Client: The target is a DNA replication protein from Erysipelotrichaceae, possibly a single domain of it. The site spans helices, strands and loops, mostly near its C-terminus.

Target sequence: MMRRDEYDILFHSLKQMRLSGMAEELERQFSDPNTDLMCGDERIIRLIRAEMELRHTKKLNRLVKKSNIRYPQASIDSTIEEPSRKLDAATIYKLAECSWIREKRNLIITGLTGAGKSWCACALGMSAMQKMYTVYYDSTEHLLQKLHACINTRELMEKMEELRNFDVLILDDSGLMNFDFDMCRNLFQLIDLREGRASTIIVSQYPVSEWFELFSSHTYADATLDRIMSTAYRLDFQGESLRRK

Starting nanobody: EVQLVESGGGLVQAGGSLRLFCAASGFDFSKSNMAWLRQAPGKRREWVADISSDGDTDYADSVKDRFTISRDNAKNTVSLQMNSLKPEDTAIYFCARVYPVPDLNSGGPTVEVIYWGQGTQVTVSS

How do they meet?

Consultant: Mainly through the nanobody's CDR3, which pairs with a target strand at Arg234. Every structure and binding outcome here is computed, with none measured. Numbering runs sequentially along each chain, without an antibody scheme.

Client: In the first round, would N105D be worth keeping?

Consultant: No, predicted binding declines sharply. Binder Asn105 hydrogen-bonds to the backbone of target Asp236, whereas the variant has no reliable placement. Aspartate cannot donate that bond, and its charge may repel Asp236.

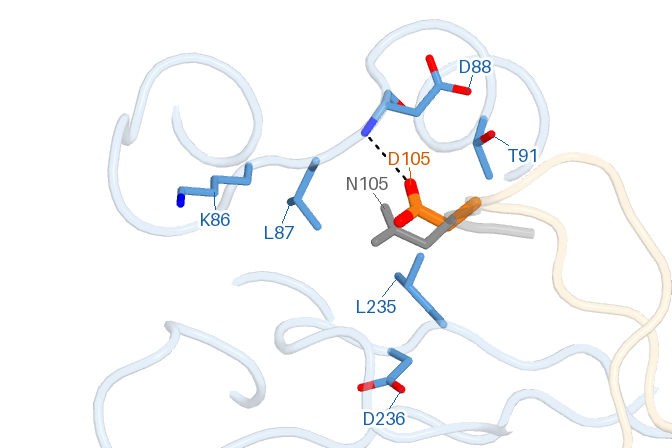
N105D near target Asp88 and Asp236, with the old side chain gray, the new one orange and target residues blue. Here and below, any dashes link polar atoms that lie close in one sampled model; only those that persist from model to model count as bonds in the text.

Client: How does L104Y stack up against the starting design?

Consultant: Behind it in predicted binding. Binder Leu104 rests against target Thr91, Leu95 and Tyr233. Tyrosine keeps these and reaches target Lys94, but binder Asn105 trades its bond to target Asp236 for one to Thr91. The ring may crowd the loop.

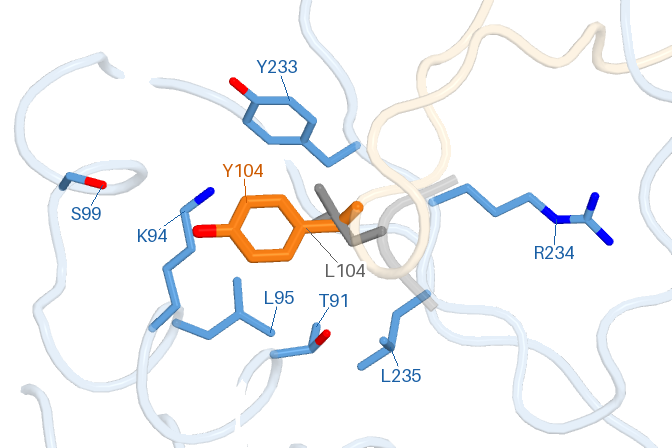
L104Y beside target Thr91, Lys94, Leu95 and Tyr233.

Client: Do D58E, V101W and N105R together tighten or loosen the modelled complex?

Consultant: They loosen it greatly, leaving no dependable pose. Beforehand, binder Asp58 pairs with target Arg244, binder Val101 nestles against target Met229 and the strand, and binder Asn105 bonds to target Asp236. Tryptophan might be too bulky, but no single swap can be blamed.

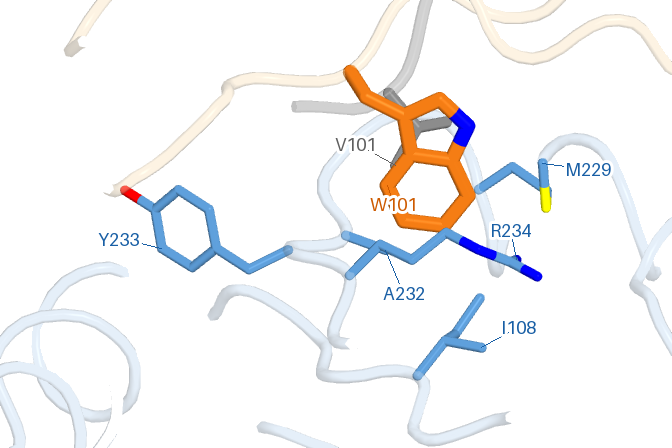
V101W among target Met229, Ala232, Tyr233 and Arg234.

Client: Does the variant with F27Y, Y99S and L104I lose affinity?

Consultant: Yes, predicted affinity falls, and its placement is uncertain. In the current lead, binder Phe27 grazes target Asp222, binder Tyr99 lies against target Asp226 and Met229, and binder Leu104 covers the patch around target Leu95. Losing the ring at 99 or reshaping 104 could cost packing, though this round cannot separate the swaps.

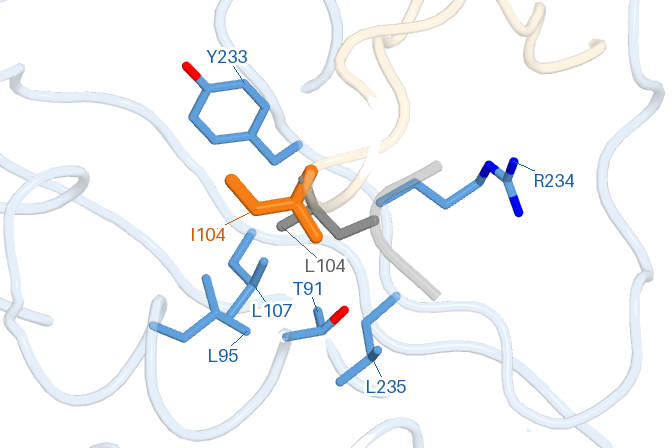
L104I near target Thr91, Leu95 and Tyr233.

Client: Would you classify D58K as affinity-enhancing, affinity-reducing or neutral?

Consultant: Neutral in the prediction, so it is not adopted. This CDR2 position loses its salt bridge to target Arg244, although lysine still touches that residue. Binder Val111 gains a backbone bond to target Leu242, which may compensate.

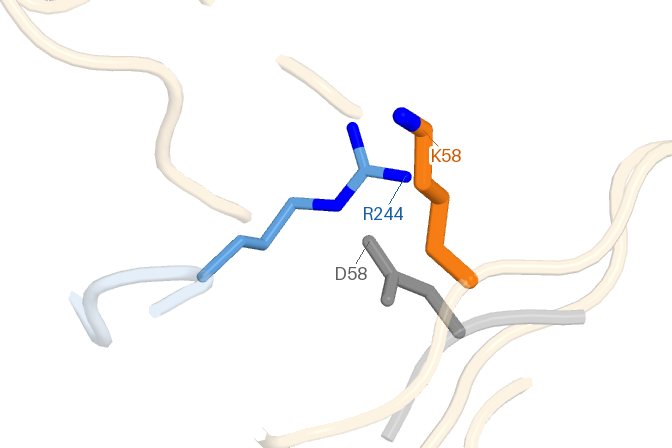
D58K beside target Arg244.

Client: If Y99F were adopted, would it be worth keeping?

Consultant: Yes, predicted binding improves, making this the current lead. The CDR3 ring still lies against target Asp226 and Met229, but the hydrogen bond to Asp226 disappears. Perhaps the hydroxyl costs more to strip of water than its bond repays.

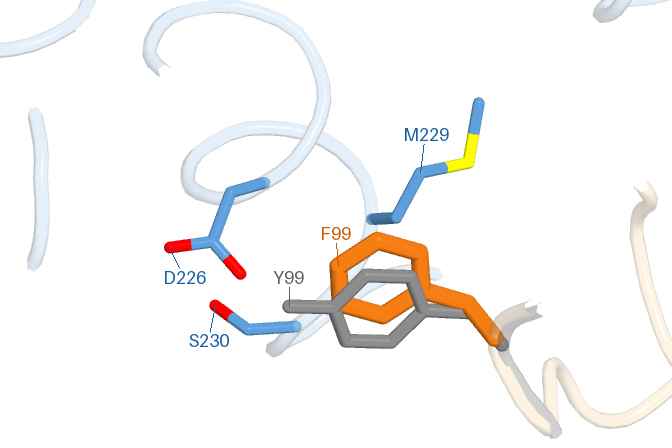
Y99F against target Asp226, Met229 and Ser230.

Client: How does the combination of D58N, R97K and Y115V compare with that lead?

Consultant: It falls behind in predicted binding. Binder Arg97 forms salt bridges with target Asp222 and Asp226, while lysine reaches only Asp222. Valine at binder 115 still meets target Phe212 but lacks tyrosine's hydrogen bond to Asp222. Binder Asn58 just brushes target Arg244. A poorer grip on the acidic helix is plausible, though no swap is isolated.

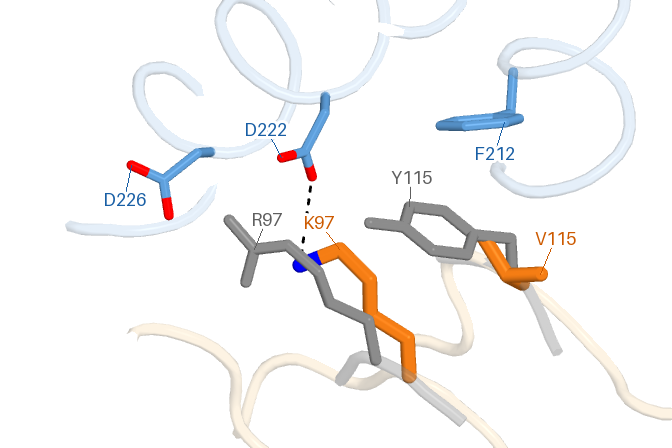
R97K and Y115V near target Phe212, Asp222 and Asp226.

Client: Do D103K, L104E and V113F tighten or loosen the modelled complex?

Consultant: They loosen it severely, and no trustworthy pose emerges. In the current lead, binder Asp103 sits near target Asp236, binder Leu104 occupies its largely nonpolar patch, and binder Val113 contacts target Ser209 and Leu242. Burying glutamate could be costly, but the other swaps may contribute.

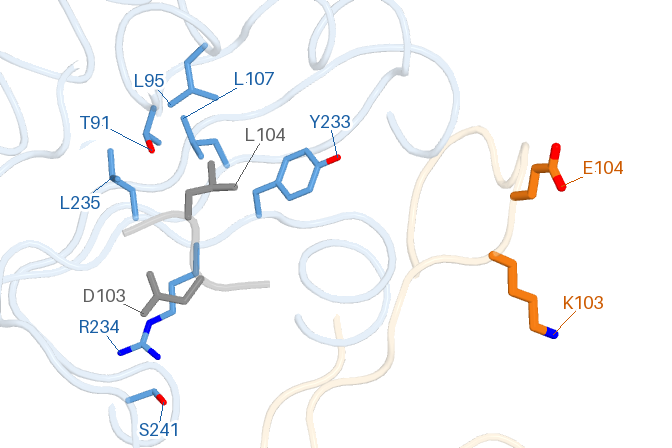
L104E and D103K laid onto the earlier design's pose, near target Leu95, Tyr233 and Arg234.

Client: Does P109E lose affinity?

Consultant: No, it gains predicted affinity and joins Y99F in the current lead. Binder Pro109, in CDR3, has no lasting contact, and glutamate only skims target Arg243. Binder Leu104 and Thr110 gain packing against target Arg234. An acid may suit this basic target loop, or removing proline may let CDR3 settle.

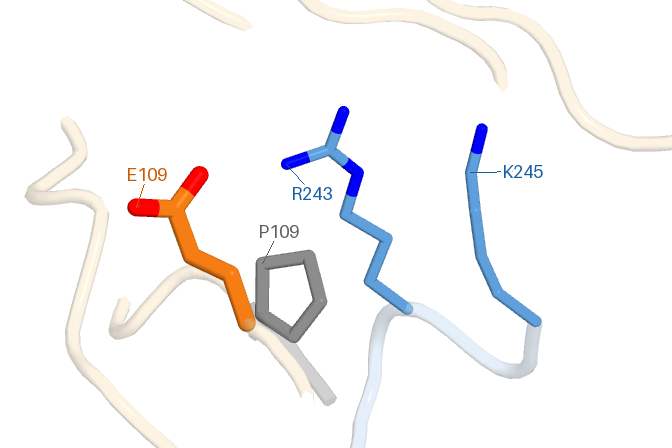
P109E near target Arg243 and Lys245.

Client: How would you classify E112D?

Consultant: Affinity-reducing, by prediction. Binder Glu112 touches target Val208, Met229 and Arg234, forming a salt bridge with the last. Aspartate keeps the bridge but loses the packing against Arg234, and binder Asp103 loses its own bridge there. Glutamate's extra reach seems useful.

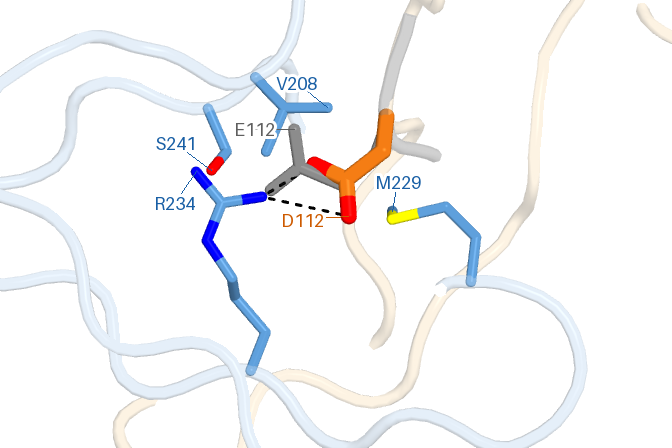
E112D among target Val208, Met229 and Arg234.

Client: Would V101D be worth keeping?

Consultant: No, predicted binding drops steeply. Binder Val101 leans on target Arg234, and the variant cannot be placed with confidence. Despite that nearby positive charge, the spot probably suits a compact nonpolar side chain.

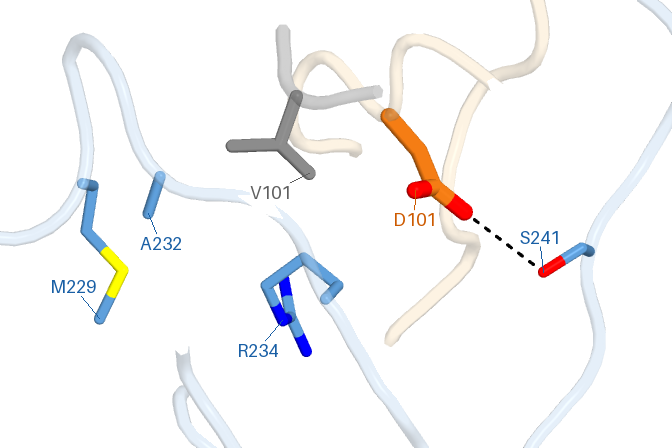
V101D near target Met229, Ala232 and Arg234.

Client: How does L104Q stack up against the current lead?

Consultant: Far behind in predicted binding. Glutamine keeps the backbone bond to target Arg234 and still meets Tyr233, but loses leucine's packing against target Thr91, Leu95 and Arg234. A polar amide apparently covers this patch poorly.

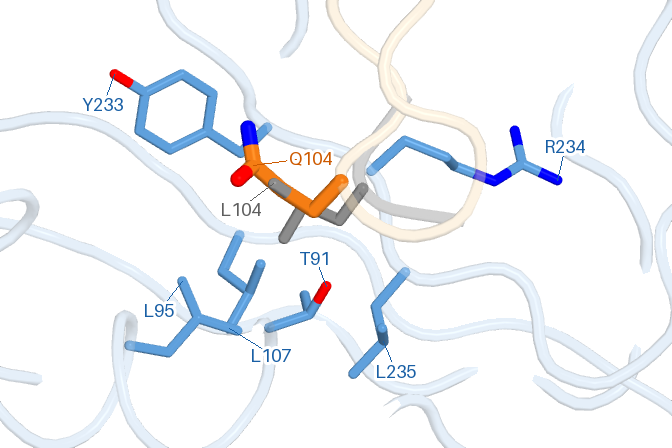
L104Q beside target Thr91, Leu95 and Tyr233.

Client: Does N105F tighten or loosen the modelled complex?

Consultant: It loosens it. Phenylalanine spreads over target residues including Leu87, Ile92 and Phe237, but gives up asparagine's bond to the target's Asp236 backbone. Binder Asp103 also loses its salt bridge to target Arg234. The added surface seemingly cannot replace those polar links.

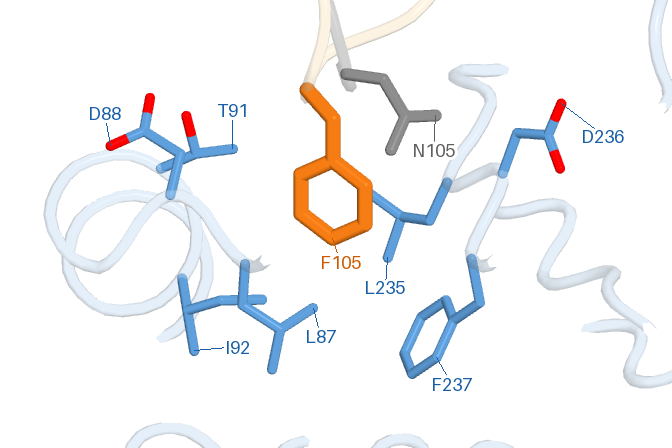
N105F among target Leu87, Ile92, Asp236 and Phe237.

Client: Does L104I alone lose affinity?

Consultant: Yes, predicted affinity is lost. Isoleucine still touches target Thr91, Leu95 and Tyr233, but leucine's backbone bond and packing with target Arg234 are gone. Branching next to the backbone may disturb the strand pairing.

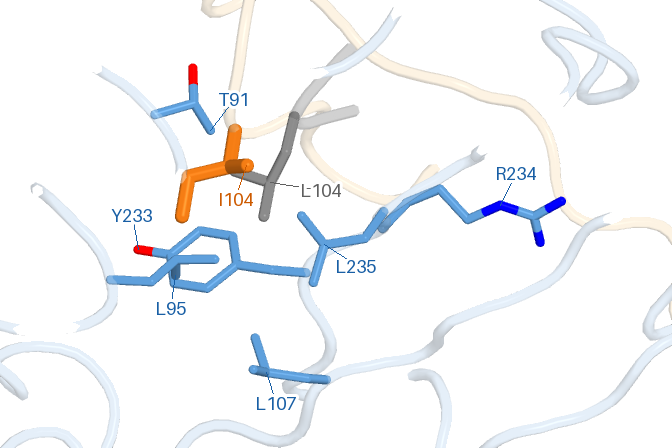
L104I beside target Leu95, Tyr233 and Arg234.

Client: Is L104S enhancing, reducing or neutral?

Consultant: Strongly affinity-reducing in the prediction, with no settled pose. Serine is presumably too small and polar to replace leucine against target Leu95 and Tyr233.

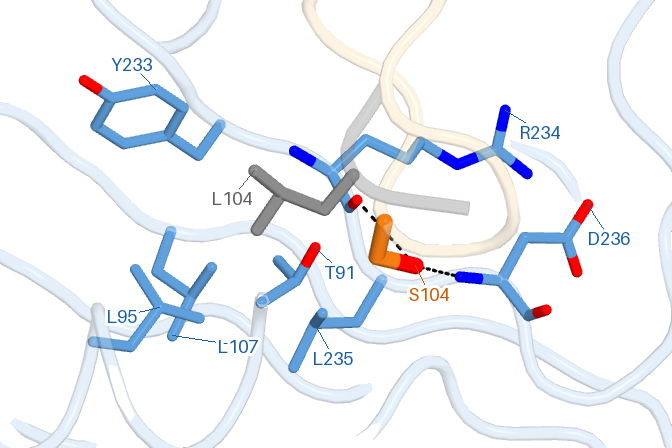
L104S near target Thr91, Leu95 and Tyr233.

Client: Would S106T, T110V and V113L together be worth keeping?

Consultant: Yes, predicted binding improves, and these CDR3 swaps all enter the current lead. Binder Thr106 grazes target Arg243, where serine has no stable contact. Binder Val110 stays against target Arg234 but loses threonine's bond to target Ser241. Binder Leu113 keeps the backbone bond to target Ser209 and adds packing against Leu242. Better nonpolar fit may explain the gain, but the credit belongs to the set.

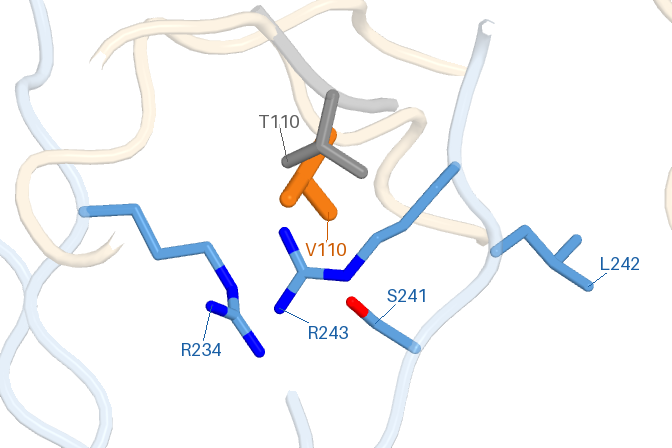
T110V near target Arg234, Ser241 and Leu242.

Client: Which design is best overall?

Consultant: The one carrying Y99F, S106T, P109E, T110V and V113L. It has a confidently modelled interface and is predicted to bind far better than the start.

Final sequence: EVQLVESGGGLVQAGGSLRLFCAASGFDFSKSNMAWLRQAPGKRREWVADISSDGDTDYADSVKDRFTISRDNAKNTVSLQMNSLKPEDTAIYFCARVFPVPDLNTGGEVVELIYWGQGTQVTVSS

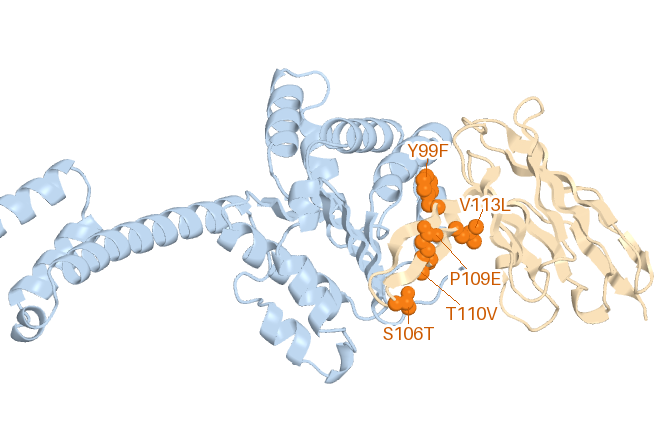
The whole final complex, with the target pale blue, the binder pale orange and side chains that differ from the start as orange spheres.

Client: What does this target want from a binder?

Consultant: The predictions favor a CDR3 whose backbone pairs with target Arg234, Leu242 and Ser209. Along the strand, they favor compact, nonpolar valine at binder 101, leucine at 104, hydrogen-bonding asparagine at 105, and binder Asp103 and Glu112 facing target Arg234. Binder Arg97, Phe99 and Tyr115 cover the acidic helix, with the ring at 99 better off without a hydroxyl. Glutamate at binder 109 suits the basic loop, and binder Thr106, Val110 and Leu113 are favored as a group, while position 58 tolerates charge reversal.

They argue against acids at binder 101 or 105, a ring at 105, a shorter acid at 112, and polar, aromatic or beta-branched replacements at 104.